# A minibinder for V-type ATP synthase subunit E

A phenylalanine on a loop near the C-terminus stands out in an otherwise mostly helical site on the target, V-type ATP synthase subunit E from Pseudomonadota.

Target sequence: MDTNQQLERLEAAILQRAQVLAETQQQAGQQQREKILADAAKRLRQQEERELAAAQIAAERVYQQRVQASEIKMQAELDQLRWSLVQTVMSDLREHFQQLTQQQTHYLTLLKQYLSHAVALFDQTELVVEVNRTDYELLSPQWNDLIEKITDKHCLLSVHSRSSMGGLLVHDLEDRIHVDNTFEGLVERLENELHQVIIAQLFAMTTPLRNV

Starting binder: MTESYEELRERFKRLSFEDKKKVMIMMKDVFKRVFIGMLEGDIDLEEANNQFAIGYEAALKEIEKK

Here is the predicted structure of the unmutated complex.
């Protein structure tokens, strides 16, 4: 092997080493670029997933807030309707009773029932009965005959009239115990029953959400 | 009574908001009639509760058919 062949072999070995180095650098650059793009794609997908999850949570929160607000509003409207129905019924009762007081025979029968019920609640044998002025004038001429048929007790028709729509109040001589069978007294008791027992029990809703 | 108030209340709770209002309005005439009967001595408290339950069930049935 002569000197020229050794130089050619050395030159070829140097060029092959340089080419391998250049290819290695280029392949490392491509791999690094691919990794950067893959990492960026992964971060982008993870960001999209986080944004979608956050949007879903926010949408659910808004939905739940709207449901709660709607339920509170609906409960308030039902409560207002319930109250309005109570007032309408009480107004209709008042009008009915007023018409009844103008039907003298029926009204007198009702007064006798109210008196009999009230007097039966007392142990005392001497009682005072109070009515409005119109009813006093109706009852006074016939009082003794009326009371004799209702009870053995001594019942005095008071000359001191009450301001009432009708009915009667009975009390003992000392005015310590009384039974209020006036229209106003009866309606007050009926309204209390309506509010506390009947209407609240019949139309009781689910618990309002305002105190969650 | 045909059903307890508890059972009738559960039927009422399942109604739509608009149907709940309709049932409450239908009950107005039941309340008026019963209270007039109580004031006139024709209806005692026990019968009043029975009449309320009957009227309530009838109103629920009418609205549930819709």
């Amino acid at each position: 092997m002569d000197t020229n062949q050794q130089l050619e072999r050395l030159e070829a070995a140097i060029l092959q080493r340089a080419q391998v180095l250049a290819e290695t650098q280029q392949q490392a650059g491509q791999q690094q670029r691919e990794k950067i793009l893959a990492d960026a794609a992964k971060r982008l997908r993870q960001q999209e997933e986080r944004e979608l999850a956050a949007a879903q949570i926010a949408a659910e929160r808004v939905y739940q807030q709207r449901v709660q607000a709607s339920e509170i509003k609906m409960q308030a409207e039902l409560d207002q309707l319930r109250w309005s129905l109570v007032q309408t019924v009480m107004s209709d009762l008042r009008e009915h009773f007023q018409q009844l007081t103008q039907q003298q025979t029926h009204y007198l029968t009702l007064l006798k029932q109210y008196l009999s019920h009230a007097v039966a609640l007392f142990d005392q044998t001497e009682l005072v009965v109070e009515v409005n002025r119109t009813d006093y004038e109706l009852l006074s001429p016939q009082w003794n005959d009326l009371i004799e048929k209702i009870t053995d007790k001594h019942c005095l028709l008071s000359v001191h009239s009450r301001s009432s729509m009708g009915g009667l109040l009975v009390h003992d001589l000392e005015d310590r115990i009384h039974v209020d069978n006036t229209f106003e007294g009866l309606v007050e008791r009926l309204e209390n029953e309506l509010h506390q027992v009947i209407i609240a029990q019949l139309f009781a809703m689910t618990t309002p959400l305002r105190n969650v | 009574m045909t059903e307890s108030y508890e059972e009738l209340r559960e039927r009422f709770k399942r109604l739509s908001f608009e149907d709940k209002k309709k049932v409450m309005i239908m009950m107005k005439d039941v309340f008026k009639r019963v209270f007039i009967g109580m004031l006139e001595g024709d209806i005692d408290l026990e019968e009043a509760n029975n009449q309320f339950a009957i009227g309530y069930e009838a109103a629920l049935k009418e609205i549930e058919k819709k």

The 66-residue binder lays helix 2 along the target's helices, while helices 1 and 3 gather around that phenylalanine, Phe203, and neighboring Leu202. All structures and effects of substitutions here are computed predictions, not measurements. Each mutant is built on the running best and compared with it.

## E40S

Glu40, on binder helix 2, hydrogen-bonds to target His96. With serine there, predicted binding is weaker. Ser40 only grazes target Leu110 and Gln113 and is probably too short to reach the histidine.

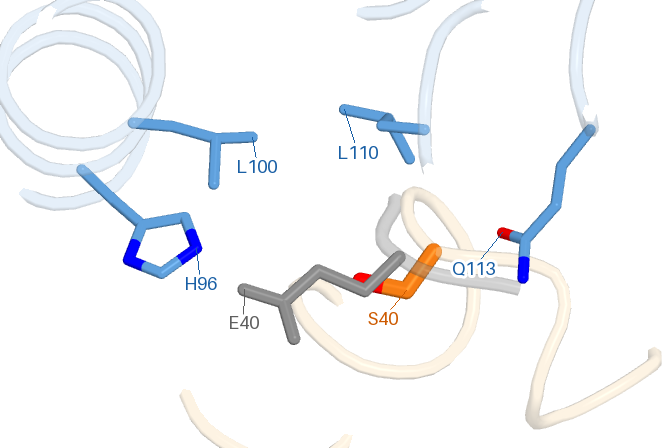
E40S near target His96, Leu110 and Gln113, with the old side chain gray, the new one orange and target residues blue. Dashes in these pictures mark polar contacts in a single prediction; the text follows the consensus of the predictions, so the two can differ.

## F12M, F17R, M24E and Y56Q

Binder Phe12, Met24 and Tyr56 all touch target Phe203, while Phe17 lies against target Met74, Glu77 and Leu78. The mutant scores far below the starting design and has no reliable placement. Stripping so much nonpolar surface from one end of the interface is a likely cause, though no single substitution can be blamed.

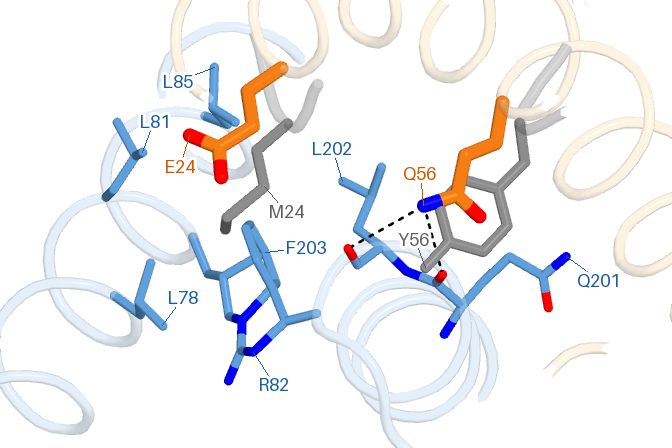
M24E and Y56Q with target Leu78, Arg82, Leu202 and Phe203.

## Y5W, F12Y, F31V and L39P

On binder helix 1, Tyr5 meets target Leu202 and Phe12 meets Phe203. On helix 2, Phe31 and Leu39 fill hydrophobic patches around target Ile198 and Leu93, respectively. Predicted binding is much weaker, and the complex cannot be modelled with confidence. Valine may leave a cavity, and proline may distort helix 2.

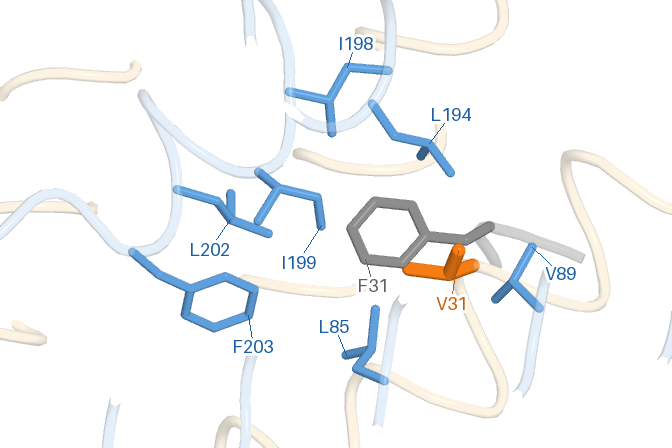
F31V among target Val89, Leu194, Ile198, Leu202 and Phe203.

## F12K, F17R, M38P and E40Q

Binder Phe12 and Phe17 cover target Phe203 and the Leu78 region, Met38 touches target Leu190, and Glu40 bonds to His96. The combination is predicted to be severely damaging. No dependable pose emerges, plausibly because charges replace aromatic rings while a proline interrupts the main binding helix.

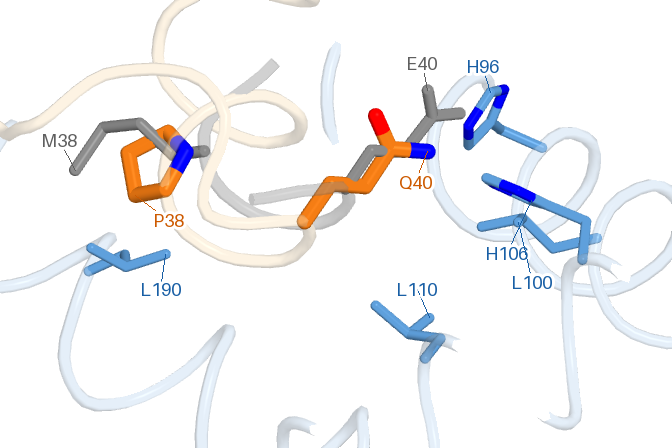
E40Q and M38P beside target His96, Leu100 and Leu190.

## F35D, I36V, L39M and E40D

In this stretch of binder helix 2, Phe35 and Leu39 share target Leu93, while Ile36 and Glu40 contact target His96. The mutant is predicted to bind far more weakly, and its position is uncertain. Burying aspartate among nonpolar side chains is a reasonable suspect, but its effect is not isolated.

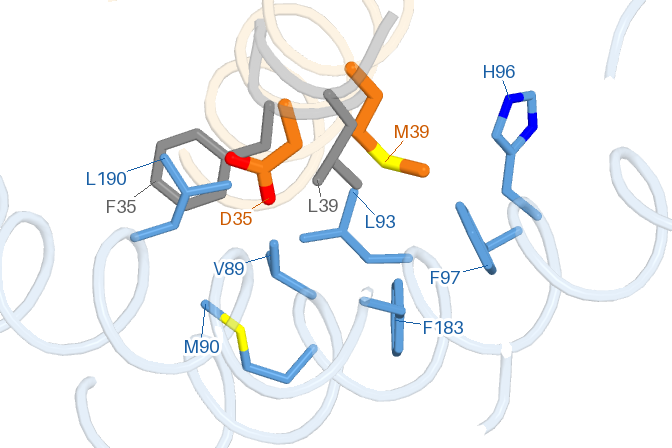
F35D and L39M, laid onto the earlier design's pose, with target Val89, Met90, Leu93 and Leu190.

## F12H, F17M, M24F and F35L

Binder Phe12, Phe17 and Met24 together cover target Phe203 and Leu78, and Phe35 sits against target Val89, Met90, Leu93 and Leu194. These substitutions are predicted to impair binding greatly. There are no trustworthy contacts to inspect, but since the side chains stay mostly nonpolar, a poor fit in shape may be responsible.

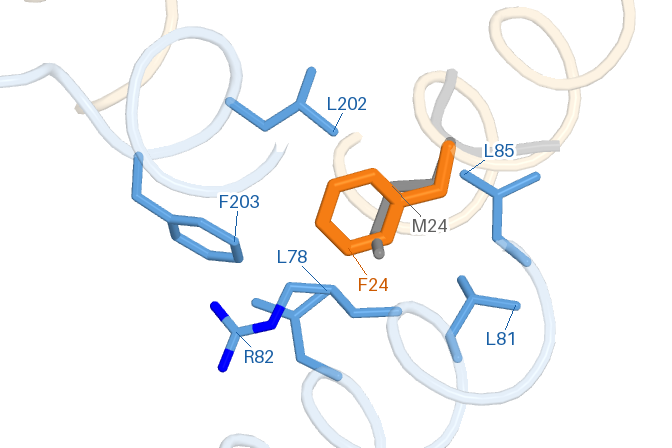
M24F amid target Leu78, Leu81, Arg82 and Phe203.

## K20L

Lys20, on binder helix 2, rests against target Leu78. This mutant scores far below the running best, still the starting design. Leu20 contacts target Thr206 instead, and the binder shifts: its Lys21 gains a salt bridge to target Glu77, but Tyr5 leaves target Leu202 and Arg9 loses its bond to the Gln201 backbone. Lysine may help hold the orientation that lets helix 1 engage.

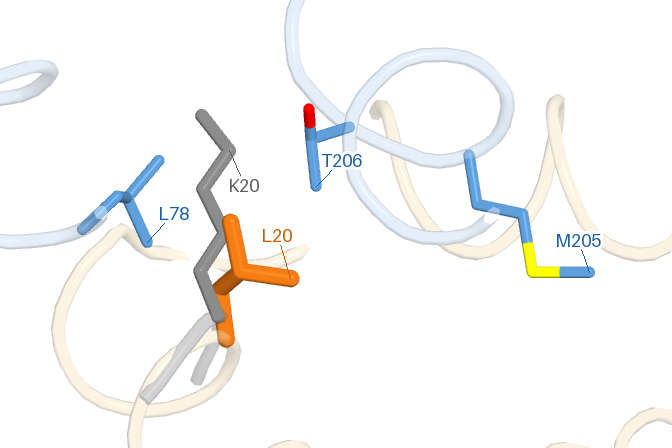
K20L with target Leu78, Met205 and Thr206.

## Y5F

Tyr5, on binder helix 1, leans on target Leu202. Removing its hydroxyl is predicted to be tolerated, with essentially no change, and the running best stays. Phe5 keeps the contact, suggesting that the ring suffices.

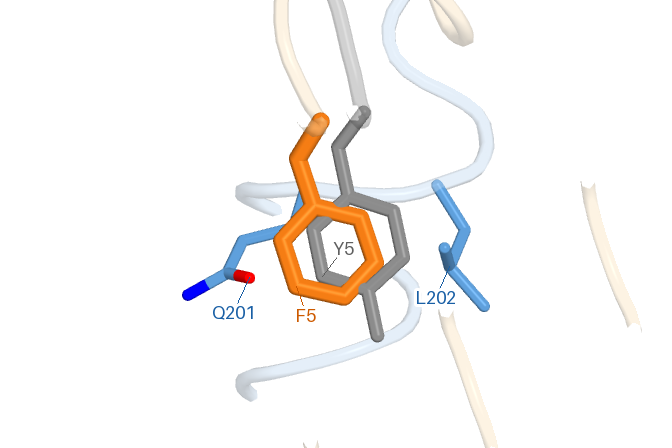
Y5F next to target Gln201 and Leu202.

## Y5F, K28A, F35L and L45D

Binder Tyr5 touches target Leu202, Lys28 lies over target Leu85 and Thr88, and Phe35 occupies the Leu93 patch. Leu45, on binder helix 3, has no consistent partner. The mutant is predicted to bind more tightly and becomes the running best, carrying all four substitutions forward.

Phe5 now also reaches target Gln201, Ala28 skims Leu85 and Val89, and Leu35 nestles among target Leu93, Leu190 and Leu194. Asp45 approaches target Glu193, a normally unfavorable pairing of like charges. Smaller side chains may let helix 2 settle better, but the contacts do not establish which substitution helps.

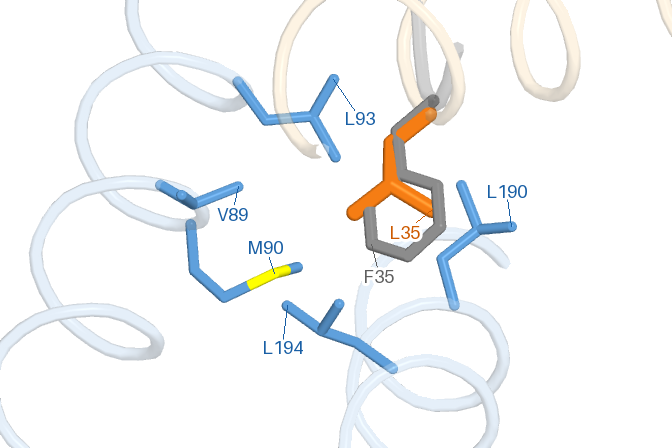
F35L with target Val89, Met90, Leu93, Leu190 and Leu194.

## R9A, M24E, K32Q and L35F

Binder Arg9 hydrogen-bonds to the target's Gln201 backbone, Met24 touches target Leu78, Leu81, Arg82 and Phe203, Lys32 meets Asp92, and Leu35 sits among the target's leucines. Predicted binding is weaker. Glu24 forms a salt bridge with Arg82, Gln32 stays on Asp92, and Phe35 regains target Val89 and Met90, but Ala9 makes only faint contact. Losing the arginine's hydrogen bond and packing may outweigh the gains.

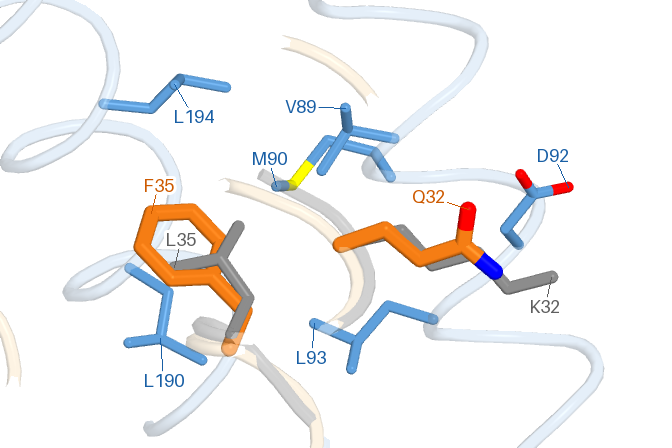
L35F and K32Q facing target Val89, Met90, Asp92 and Leu93.

## L39P

Binder Leu39 contacts target Leu93, Phe97 and Leu186, and its backbone hydrogen-bonds to target Tyr114. Proline alone is predicted to be highly damaging, leaving no credible pose. It lacks both leucine's reach and the amide hydrogen a helix uses, which could also help explain the earlier mutant containing L39P.

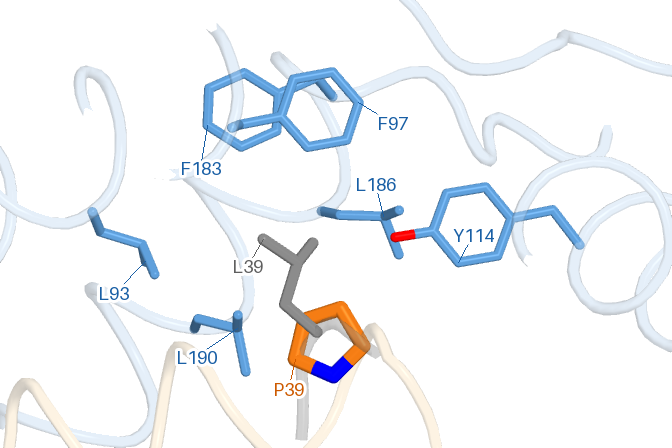
L39P, laid onto the earlier design's pose, with target Leu93, Phe97, Tyr114 and Leu186.

## F31Y

Phe31, midway along binder helix 2, touches target Val89, Leu194, Ile198, Leu202 and Phe203. The mutant scores about level with the running best and is not kept. Tyr31 lies against target Val89 and Met90, while binder Phe52 moves from target Val197 to Ile198, perhaps compensating for the contacts the ring gives up.

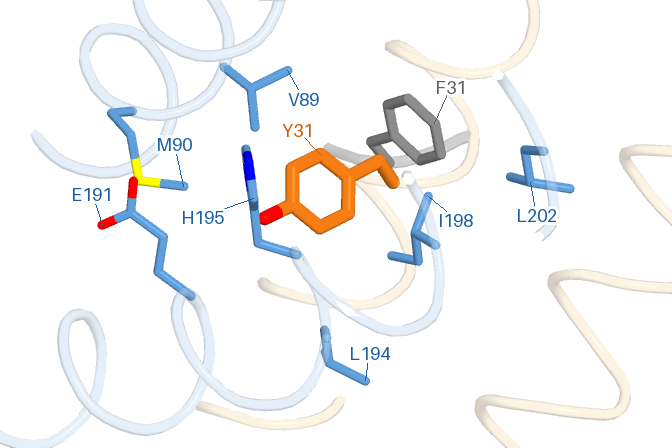
F31Y among target Val89, Met90, Leu194 and Ile198.

## M24Q

Met24, on binder helix 2, lies between target Leu78, Leu81, Arg82 and Phe203. Glutamine is predicted to improve binding, and this mutant becomes the running best. Gln24 still packs against Arg82 and Phe203 and adds hydrogen bonds to Arg82 and the Leu78 backbone. Similar to methionine in length, it probably satisfies polar groups that a thioether serves poorly.

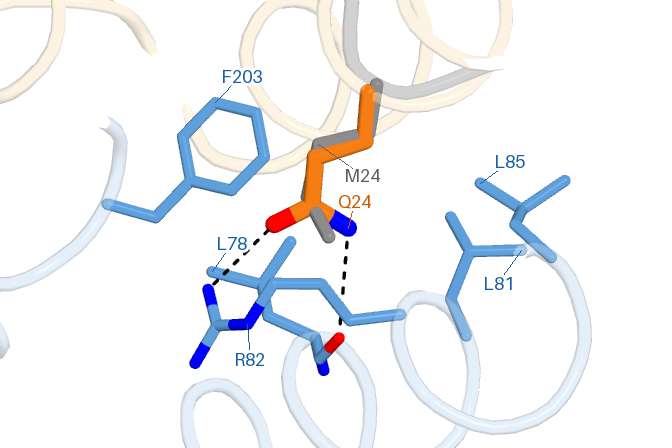
M24Q with target Leu78, Leu81, Arg82 and Phe203.

## F31Y alongside Gln24

Binder Phe31 now contacts target Val89, Leu194, Ile198 and Leu202. In this background, the tyrosine mutant is predicted to bind more weakly. Its ring keeps Val89 but otherwise turns to target Val86, Met90, His195 and Ile199, and binder Leu39 loses target Leu190. The hydroxyl seems to force repacking in both backgrounds, at a cost that depends on the surrounding interface.

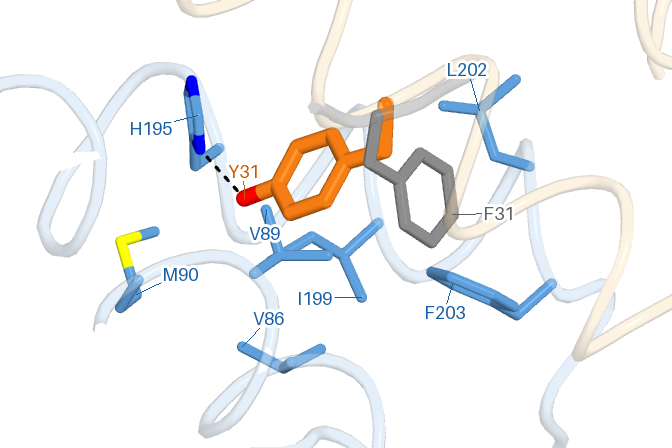
F31Y near target Val86, Val89, Met90, His195 and Ile199.

## K13D, Q24M, M38Y and N49L

Binder Lys13 touches target Met205, Gln24 bonds to Leu78 and Arg82, Met38 meets Leu190, and Asn49 brushes Val197. The mutant scores below the running best. Asp13 bonds to target Gln201, Tyr38 adds target Leu186, and Leu49 reaches Glu193 and Leu194. However, Met24 lacks glutamine's hydrogen bonds, and the binder shifts, taking Phe31 off target Ile198. The reversion probably contributes, given the result of M24Q alone.

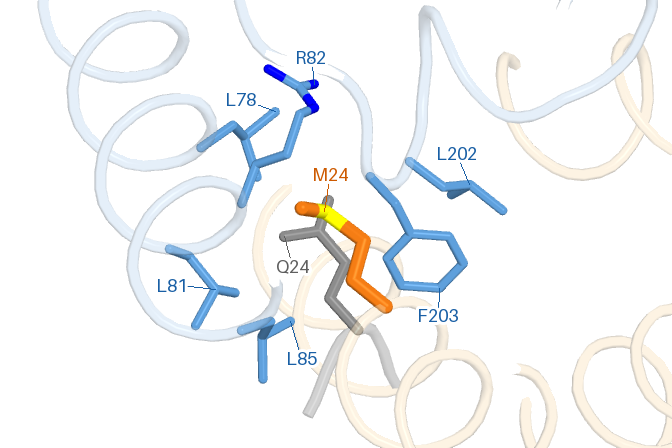
Q24M beside target Leu78, Leu81, Arg82 and Phe203.

## Y5F, M24Q, K28A, F35L and L45D together

The best design overall carries these five substitutions and is predicted to bind far more tightly than the start, with a confidently modelled interface.

Final binder: MTESFEELRERFKRLSFEDKKKVQIMMADVFKRVLIGMLEGDIDDEEANNQFAIGYEAALKEIEKK

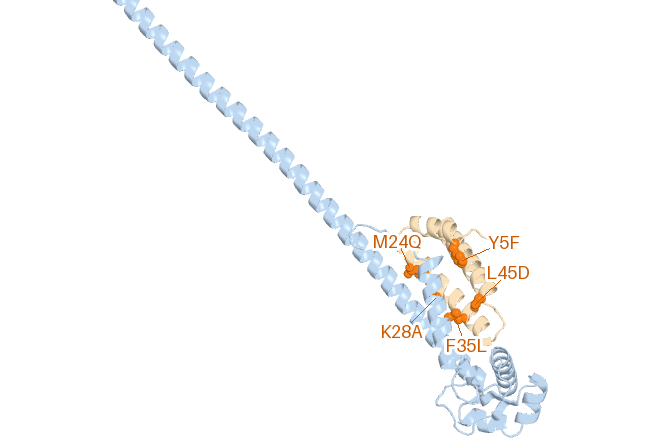
The final complex, with the target pale blue, the binder pale orange and side chains that differ from the start as orange spheres.

The predictions favor a continuous binder helix with a nonpolar face: Phe31 against target Val89 and Ile198, and Leu35 and Leu39 around target Leu93 and Leu190. Aromatic binder residues at 5, 12 and 56 cover target Leu202 and Phe203, and Phe17 covers Leu78, although 12, 17 and 56 are changed only in groups. Ala28, Leu35 and Asp45 likewise have only joint support.

Polar side chains are favored where they reach a partner, most clearly binder Gln24 with target Arg82 and the Leu78 backbone, and Glu40 with target His96. Binder Arg9 may serve similarly at target Gln201. The predictions argue against leucine for Lys20, serine at 40, proline at 39, tyrosine at 31 once Gln24 is present, and replacing several large hydrophobic contacts at once, whether with charges or with different shapes.